# Mutating a nanobody against the acyl carrier protein PigG

The starting design was a nanobody that lay against a largely helical face of PigG, a probable bacterial acyl carrier protein, using its framework as well as all three CDRs. Nothing was tested at the bench, so every structure and every effect on binding here is a model's prediction.

Target sequence: MLESKLINHIATQFLDGEKDGLDSQTPLFELNIVDSAAIFDLVDFLRQESKVSIGMQEIHPANFATVQSMVALVQRLKAHPEQGGAA

Starting nanobody: AVQLQASGGGFVQPGGSLRLSCAASGFTFDPLSMGWFRQAPGKEREFVSAITLSRGTTYYADSVKGRFTISRDNSKNTVYLQMNSLRAEDTATYYCAALESDSTFNEWYLYWGQGTQVTVSS

Co-folded model of the target and the binder:
């Protein structure tokens, strides 16, 4: 559910709607699909879709490298809400 | 520590324009990007726009595309948000944010500025 929504969001916002070749393991930074400014959009999307708090310590390249990484981040924050509460 | 000074808010009628500024100082590491968020009373803070400081690549929330333009002046470490065709739903406190990279530890640091109020009312 989140995975497909996140793929659709990335395609819409960063790829002009093109989803060909975009899957959960696509290396987003290496292919220049996202950059450091796109992180602000992605954090906001994840927070709205998943209702998790994403603290400053979670703003890390490894957490946003792929769709799979962002899904795993959200799953971890849902399991451990205390990790996402720091401002 | 990074300090962010946001300014340019005010009162404006629907259809009007405002230009917000955010001046950054105190980057210790590699400054990567800056952006704007907003929060209306009783609502969650939401993304508005962001720009990379190196290439100037821009991103916008769907709700502001075509109306708002983010830009930068690296000589002043300042980003701007030109807000045109303002609507009542744009009324919010606007917050500037900045991201810098510490390549030694492969870490990113996010900083927030104080807000500036934008009120769109007839």

Numbering runs sequentially along each chain and follows no antibody scheme. Target Phe40 sat among binder Phe37, Phe47, Ala50, Ala97 and Leu110. CDR1 and CDR2 covered the target's stretch from Asp35 to Ala38, while Trp108 in CDR3 lay against a patch around target Ile39 and Pro61. Toward the edges, binder Glu44 formed a salt bridge with target Arg47, and binder Asp62 and Lys65 hydrogen-bonded to target Gln13.

Each trial mutated the incumbent, meaning the best nanobody so far, and was compared with it.

## Trial 1: Y59F + W108Y

Binder Tyr59 in CDR2 hydrogen-bonded to target Asp35 and touched Phe14, Ala37 and Ala38, while binder Trp108 contacted target Phe29, Ile39, Ile59, His60 and Pro61. Predicted binding was far weaker, and the variant could not be placed reliably. Losing a hydroxyl or shrinking the large ring could each have been responsible.

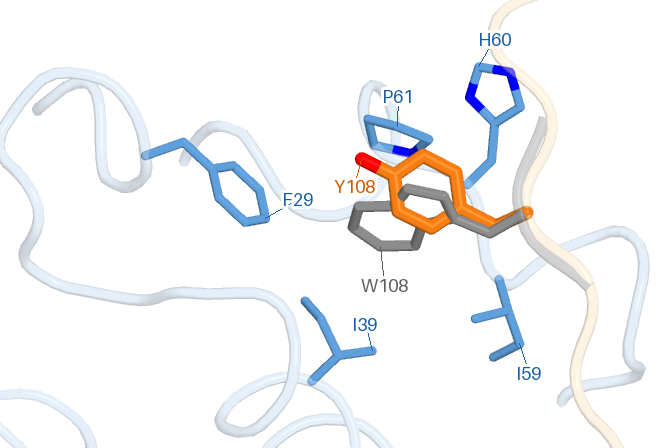
W108Y laid onto the earlier design's pose, with the old side chain gray, the new one orange, and target Phe29, Ile39, Ile59, His60 and Pro61 blue. Dashes in these pictures mark polar contacts in a single prediction; some don't hold up in repeat predictions, and the text doesn't count them.

## Trial 2: T57L

Binder Thr57 in CDR2 only grazed target Asp35 and Ala37. The leucine variant ranked worse. It kept just a faint contact with Asp35, so the likely cost was trading a polar group for hydrocarbon beside a carboxylate, with no packing in return.

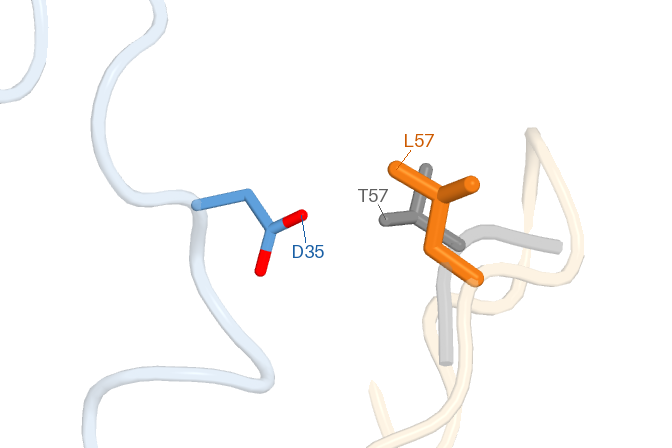
T57L beside target Asp35.

## Trial 3: L32D + W108F

Binder Leu32 in CDR1 rested on target Ser36, and binder Trp108 covered the patch around target Ile39. The pair came out behind in the prediction. Phe108 reached the same residues as tryptophan, but Asp32 hardly met Ser36. Binder Ser33 also lost its bond to the target backbone, and binder Glu44 its salt bridge. A loosened CDR1 is a plausible cause, though the smaller ring may have contributed.

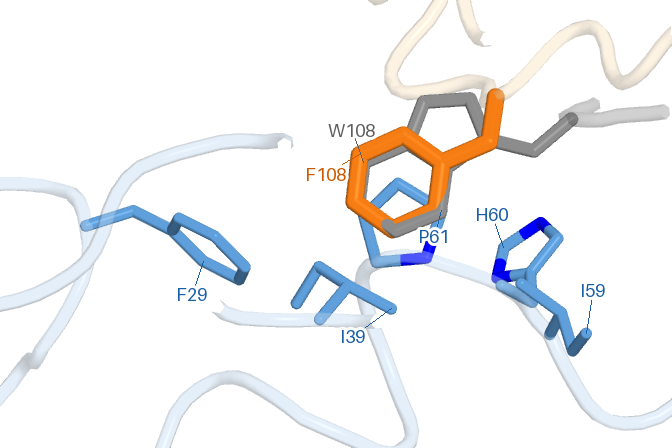
W108F among target Phe29, Ile39, Ile59, His60 and Pro61.

## Trial 4: A97V + E107L

In the binder's CDR3, Ala97 touched target Phe40 and Glu107 brushed target His60. Predicted binding was about the same, and neither mutation was kept. Val97 and Leu107 reproduced the old contacts, so the added hydrocarbon apparently found nothing new to grip.

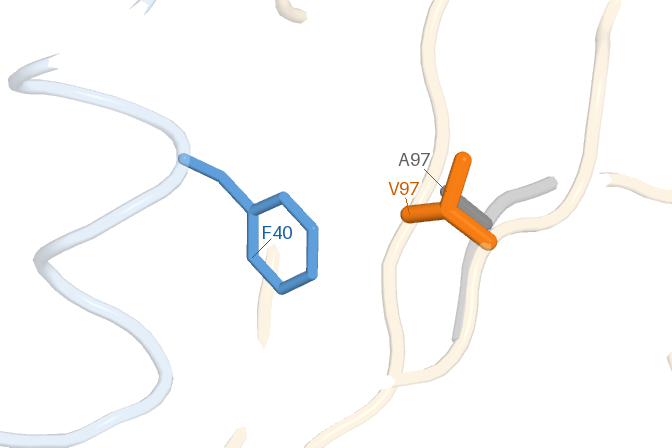
A97V next to target Phe40.

## Trial 5: A50L

Binder Ala50 in CDR2 sat against target Ala37 and Phe40. With leucine there, the design ranked far worse and gave no dependable complex. The space probably suited a methyl group, and a longer side chain would have held the target helix away.

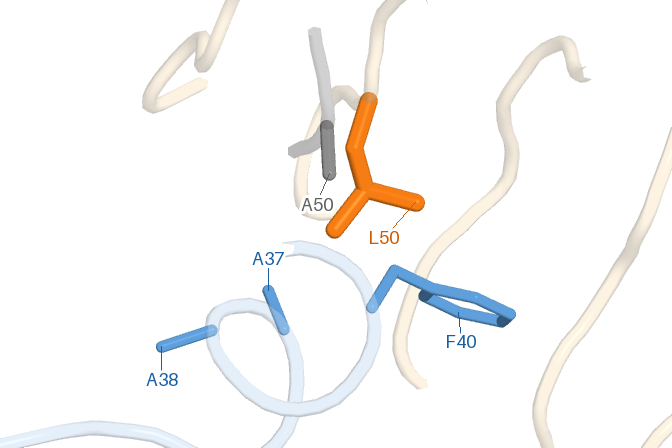
A50L with target Ala37, Ala38 and Phe40.

## Trial 6: T52V + Y59F

Binder Thr52 in CDR2 lay against target Asp35 and Ala37, and binder Tyr59 hydrogen-bonded to that same aspartate. The variant was predicted to bind far worse, with its placement unresolved. Both mutations roughly preserved shape while removing a hydroxyl, which suggests that Asp35 needed polar neighbours. Neither was tested alone.

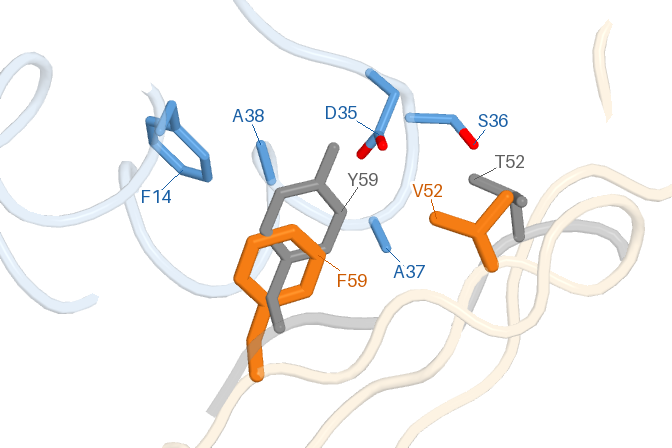
Y59F and T52V near target Phe14 and the stretch from Asp35 to Ala38.

## Trial 7: S33A + T52N

Binder Ser33 in CDR1 hydrogen-bonded to the backbone of target Ser36 and touched Ala37, while binder Thr52 contacted target Asp35 and Ala37. The prediction came out about level, so the starting design stayed. Ala33 retained only the Ala37 contact, and Asn52 hydrogen-bonded to Asp35 and Ser36. Binder Ala50 slipped off Ala37, and the gains and losses may simply have cancelled.

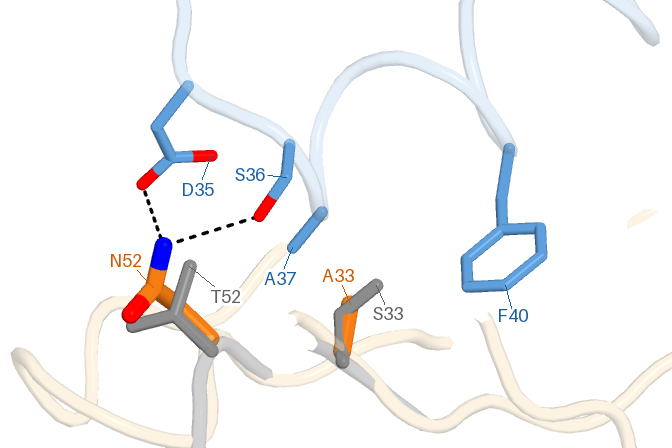
S33A and T52N with target Asp35, Ser36, Ala37 and Phe40.

## Trial 8: Y59D

Binder Tyr59 spanned target Phe14, Asp35, Ala37 and Ala38. The aspartate variant was predicted to bind better and became the incumbent.

Asp59 kept the Phe14 contact and hydrogen-bonded to target Gln13. New hydrogen bonds also joined the backbone of binder Tyr60 to Gln13, binder Thr57 to target Asp35, and the backbone of binder Leu32 to target Ser36. The shorter side chain seems to have let this polar network form, outweighing an awkward approach to the like charge of target Asp41.

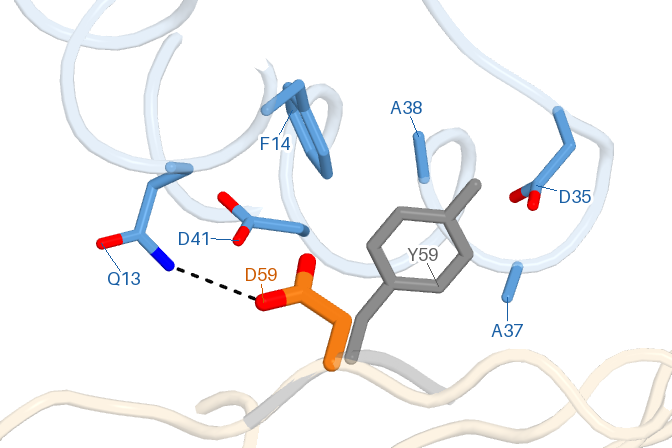
Y59D with target Gln13, Phe14, Asp35, Ala37, Ala38 and Asp41.

## Trial 9: E107D

Binder Glu107 made only glancing contact with target His60. Shortening it was expected to hurt binding relative to the Y59D incumbent. Asp107 brushed target Pro61 instead, and such marginal contacts do not explain the loss.

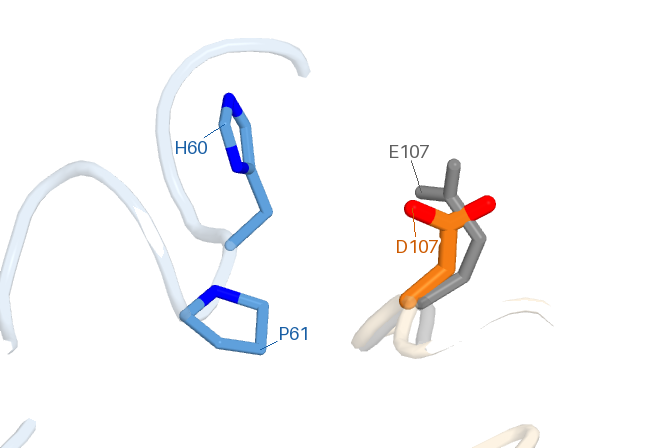
E107D near target His60 and Pro61.

## Trial 10: A97V

Binder Ala97, one of the residues around target Phe40, was now mutated alone. Predicted binding was weaker. Val97 still touched Phe40, so crowding is possible, but the contacts do not show it. The neutral result in trial 4 involved both E107L and Tyr59, and either might account for the difference.

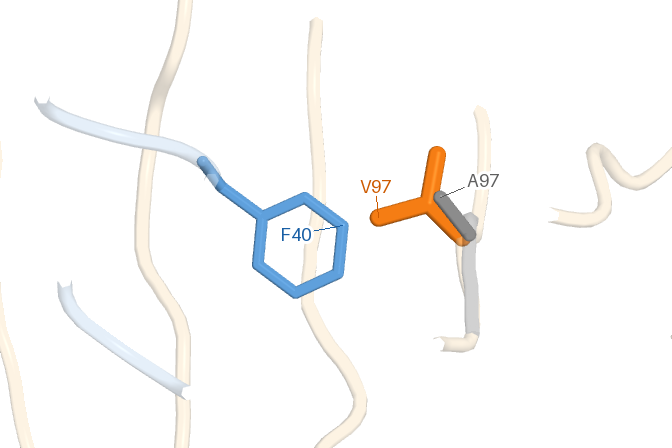
A97V against target Phe40.

## Trial 11: D59M

Binder Asp59 bonded to target Gln13 and lay against Phe14 and Asp41. Methionine came out far behind in the prediction. It retained only the Asp41 contact, and binder Glu44 and Arg45 both lost their links to target Arg47. Removing the charge repulsion apparently could not make up for the lost hydrogen bond and the wider disturbance.

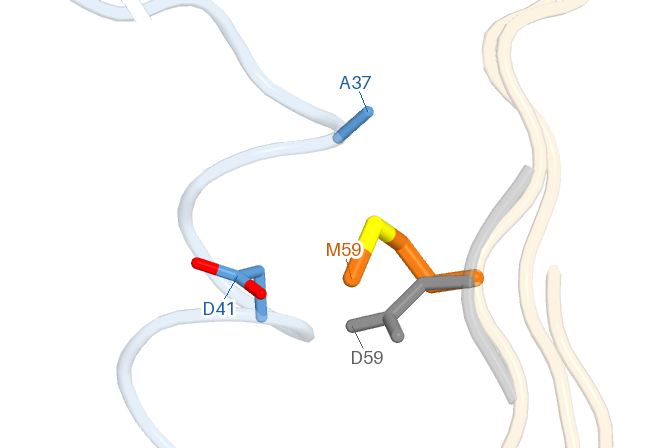
D59M with target Ala37 and Asp41, the old binder laid onto the new pose.

## Trial 12: G35W

Binder Gly35 in CDR1 was just within reach of target Phe40. The tryptophan variant ranked far worse. Its ring contacted target Ser36, Ala37, Ile39 and Phe40, but binder Leu32 and Ser33 lost hydrogen bonds to Ser36. The bulk probably wedged CDR1 away, so the added contact came at the expense of the existing fit.

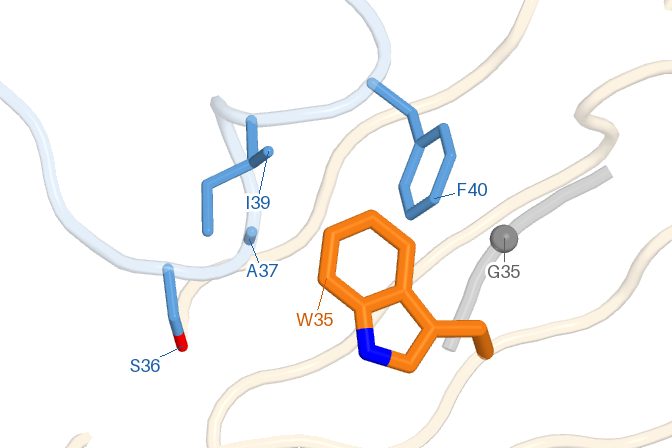
G35W among target Ser36, Ala37, Ile39 and Phe40.

## Trial 13: D59P

Proline replaced binder Asp59, the partner of target Gln13, Phe14 and Asp41. This design was predicted to bind worse. Pro59 touched target Phe14 and Ala37 but could not hydrogen-bond to Gln13, and binder Trp108 lost a contact with target Phe64. The missing bond is again a likely cause, and keeping Phe14 may be why proline cost less than methionine.

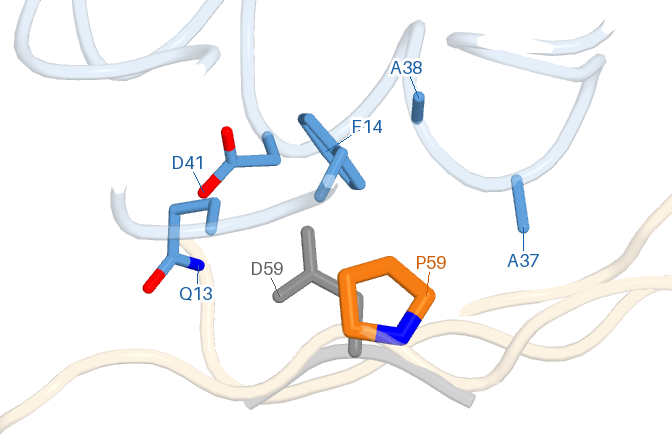
D59P with target Gln13, Phe14, Ala37, Ala38 and Asp41.

## Trial 14: L110R

Binder Leu110 in CDR3 nestled against target Phe40 and Ile59. Arginine made predicted binding far weaker, and no trustworthy arrangement emerged. A long, charged side chain was presumably expensive to bury among these hydrophobic residues.

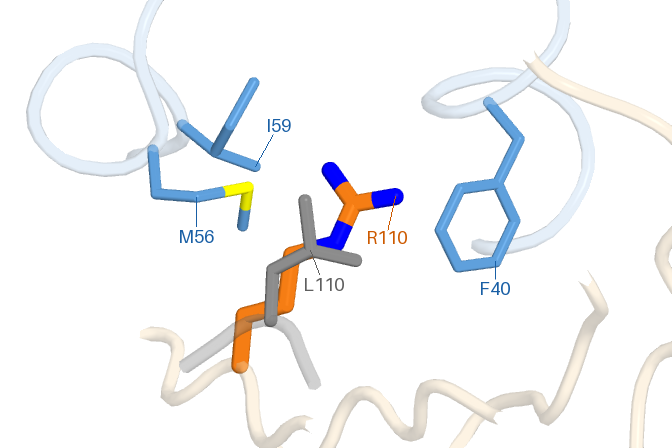
L110R beside target Phe40, Met56 and Ile59.

## Trial 15: N106R

Binder Asn106 in CDR3 leaned on target Pro61. The mutation was expected to hurt binding greatly. Arg106 only skimmed target His60 and Pro61, and binder Thr57 lost its bond to target Asp35. A compact residue may fit this spot better, although these changes hardly account for so large a drop.

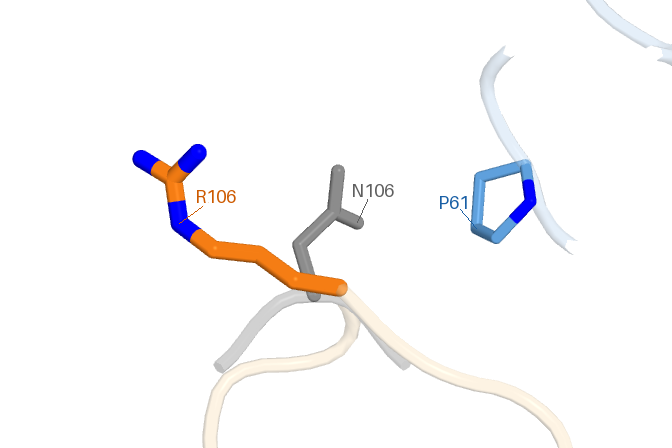
N106R next to target Pro61.

## Trial 16: T52I

Binder Thr52 still contacted target Asp35 and Ala37. Isoleucine ranked far worse and left the binding mode uncertain. This single mutation supported the hint from trial 6 that a purely hydrocarbon side chain is poorly suited beside Asp35, though extra size may also have mattered.

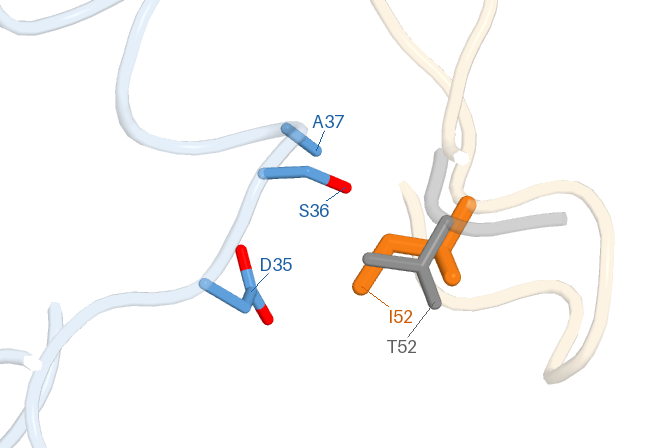
T52I with target Asp35, Ser36 and Ala37.

## Trial 17: S33Y + D59H

Binder Ser33 hydrogen-bonded to target Ser36, and binder Asp59 to target Gln13. The variant fell far behind in the prediction, without a credible docked structure. Tyrosine may have overfilled the space under CDR1, or histidine may have upset the network around Gln13. The trial could not separate the two.

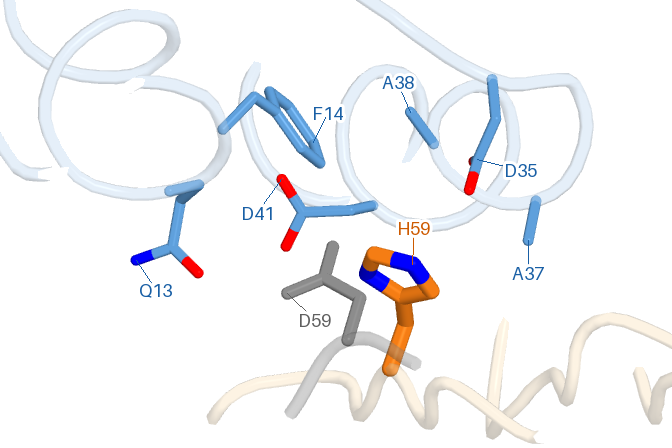
D59H with target Gln13, Phe14, Asp35, Ala37, Ala38 and Asp41.

## Trial 18: S33A + T52N

The pair from trial 7 was tried again, now alongside Asp59. Binder Ser33 had bonded to target Ser36, and binder Thr52 had touched target Asp35 and Ala37. Predicted binding was stronger, and both mutations joined the incumbent.

Ala33 rested on Ser36, while Asn52 hydrogen-bonded to it and lay against Asp35. Binder Arg55 gained a salt bridge to Asp35, and binder Thr57 now packed against it too. Since the pair had been neutral with Tyr59, removing that tyrosine probably freed CDR2 to close around Asp35. The credit belongs to the pair, as neither mutation was isolated.

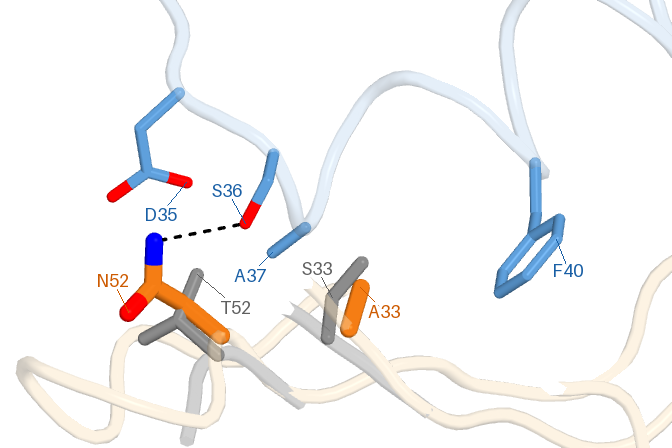
T52N and S33A with target Asp35, Ser36, Ala37 and Phe40.

## Trial 19: N52Y + L99F

Binder Asn52 engaged target Asp35 and Ser36, and binder Leu99 in CDR3 touched target Ile39. The variant was predicted to bind far worse and could not be positioned with any certainty. Either ring might have been too bulky, and tyrosine also removed the amide at position 52.

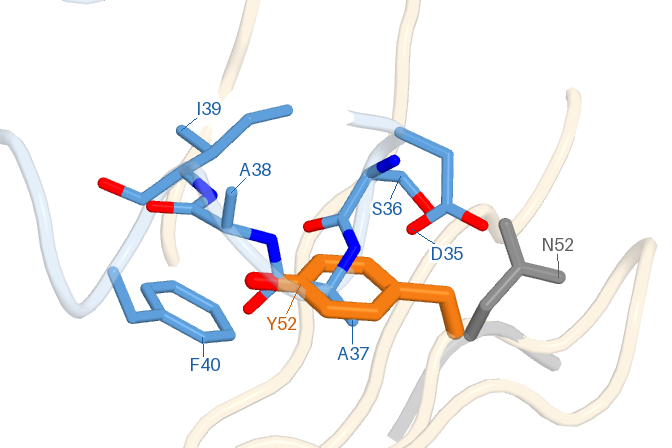
N52Y laid onto the earlier design's pose, with target residues Asp35 through Phe40.

## The final design and what PigG wants

The best design came from trial 18 and carried S33A + T52N + Y59D. It ranked far better than the start, and its predicted interface was moderately confident.

Final nanobody: AVQLQASGGGFVQPGGSLRLSCAASGFTFDPLAMGWFRQAPGKEREFVSAINLSRGTTDYADSVKGRFTISRDNSKNTVYLQMNSLRAEDTATYYCAALESDSTFNEWYLYWGQGTQVTVSS

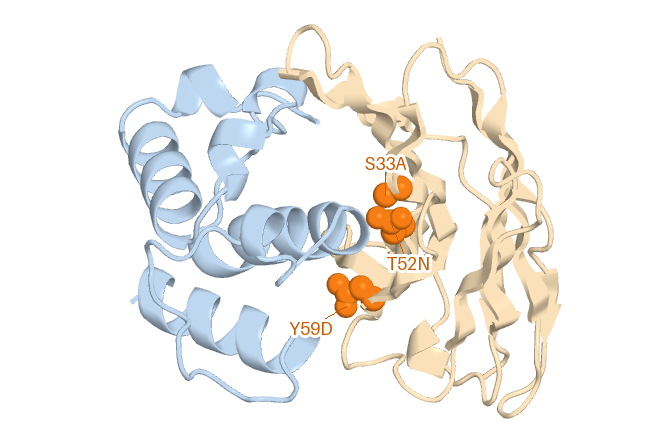
The whole final complex, with the target pale blue, the binder pale orange and the side chains changed by S33A + T52N + Y59D as orange spheres.

The predictions favor a snug hydrophobic seat for target Phe40, built from binder Phe37, Phe47 and Leu110, with small alanines at 50 and 97. Next to it, binder Leu99 and Trp108 cover target Ile39, and binder Asn106 meets target His60 and Pro61. Tryptophan is the safer choice at 108, although smaller rings were tried only with other mutations.

Around target Asp35 and Ser36, they favor compact polar side chains at binder 52 and 57, a small residue at 33, and Arg55 as a counter-charge. At binder 59 they favor aspartate, which reaches target Gln13, and the Ala33 and Asn52 pair came out ahead only once it was present.

They disfavor bulk at binder 35 and 50, arginine at 106 or 110, and hydrophobic replacements at 52, 57 and 59. Overall, the predictions favor keeping the close fit around target Phe40 and building hydrogen bonds along its polar border.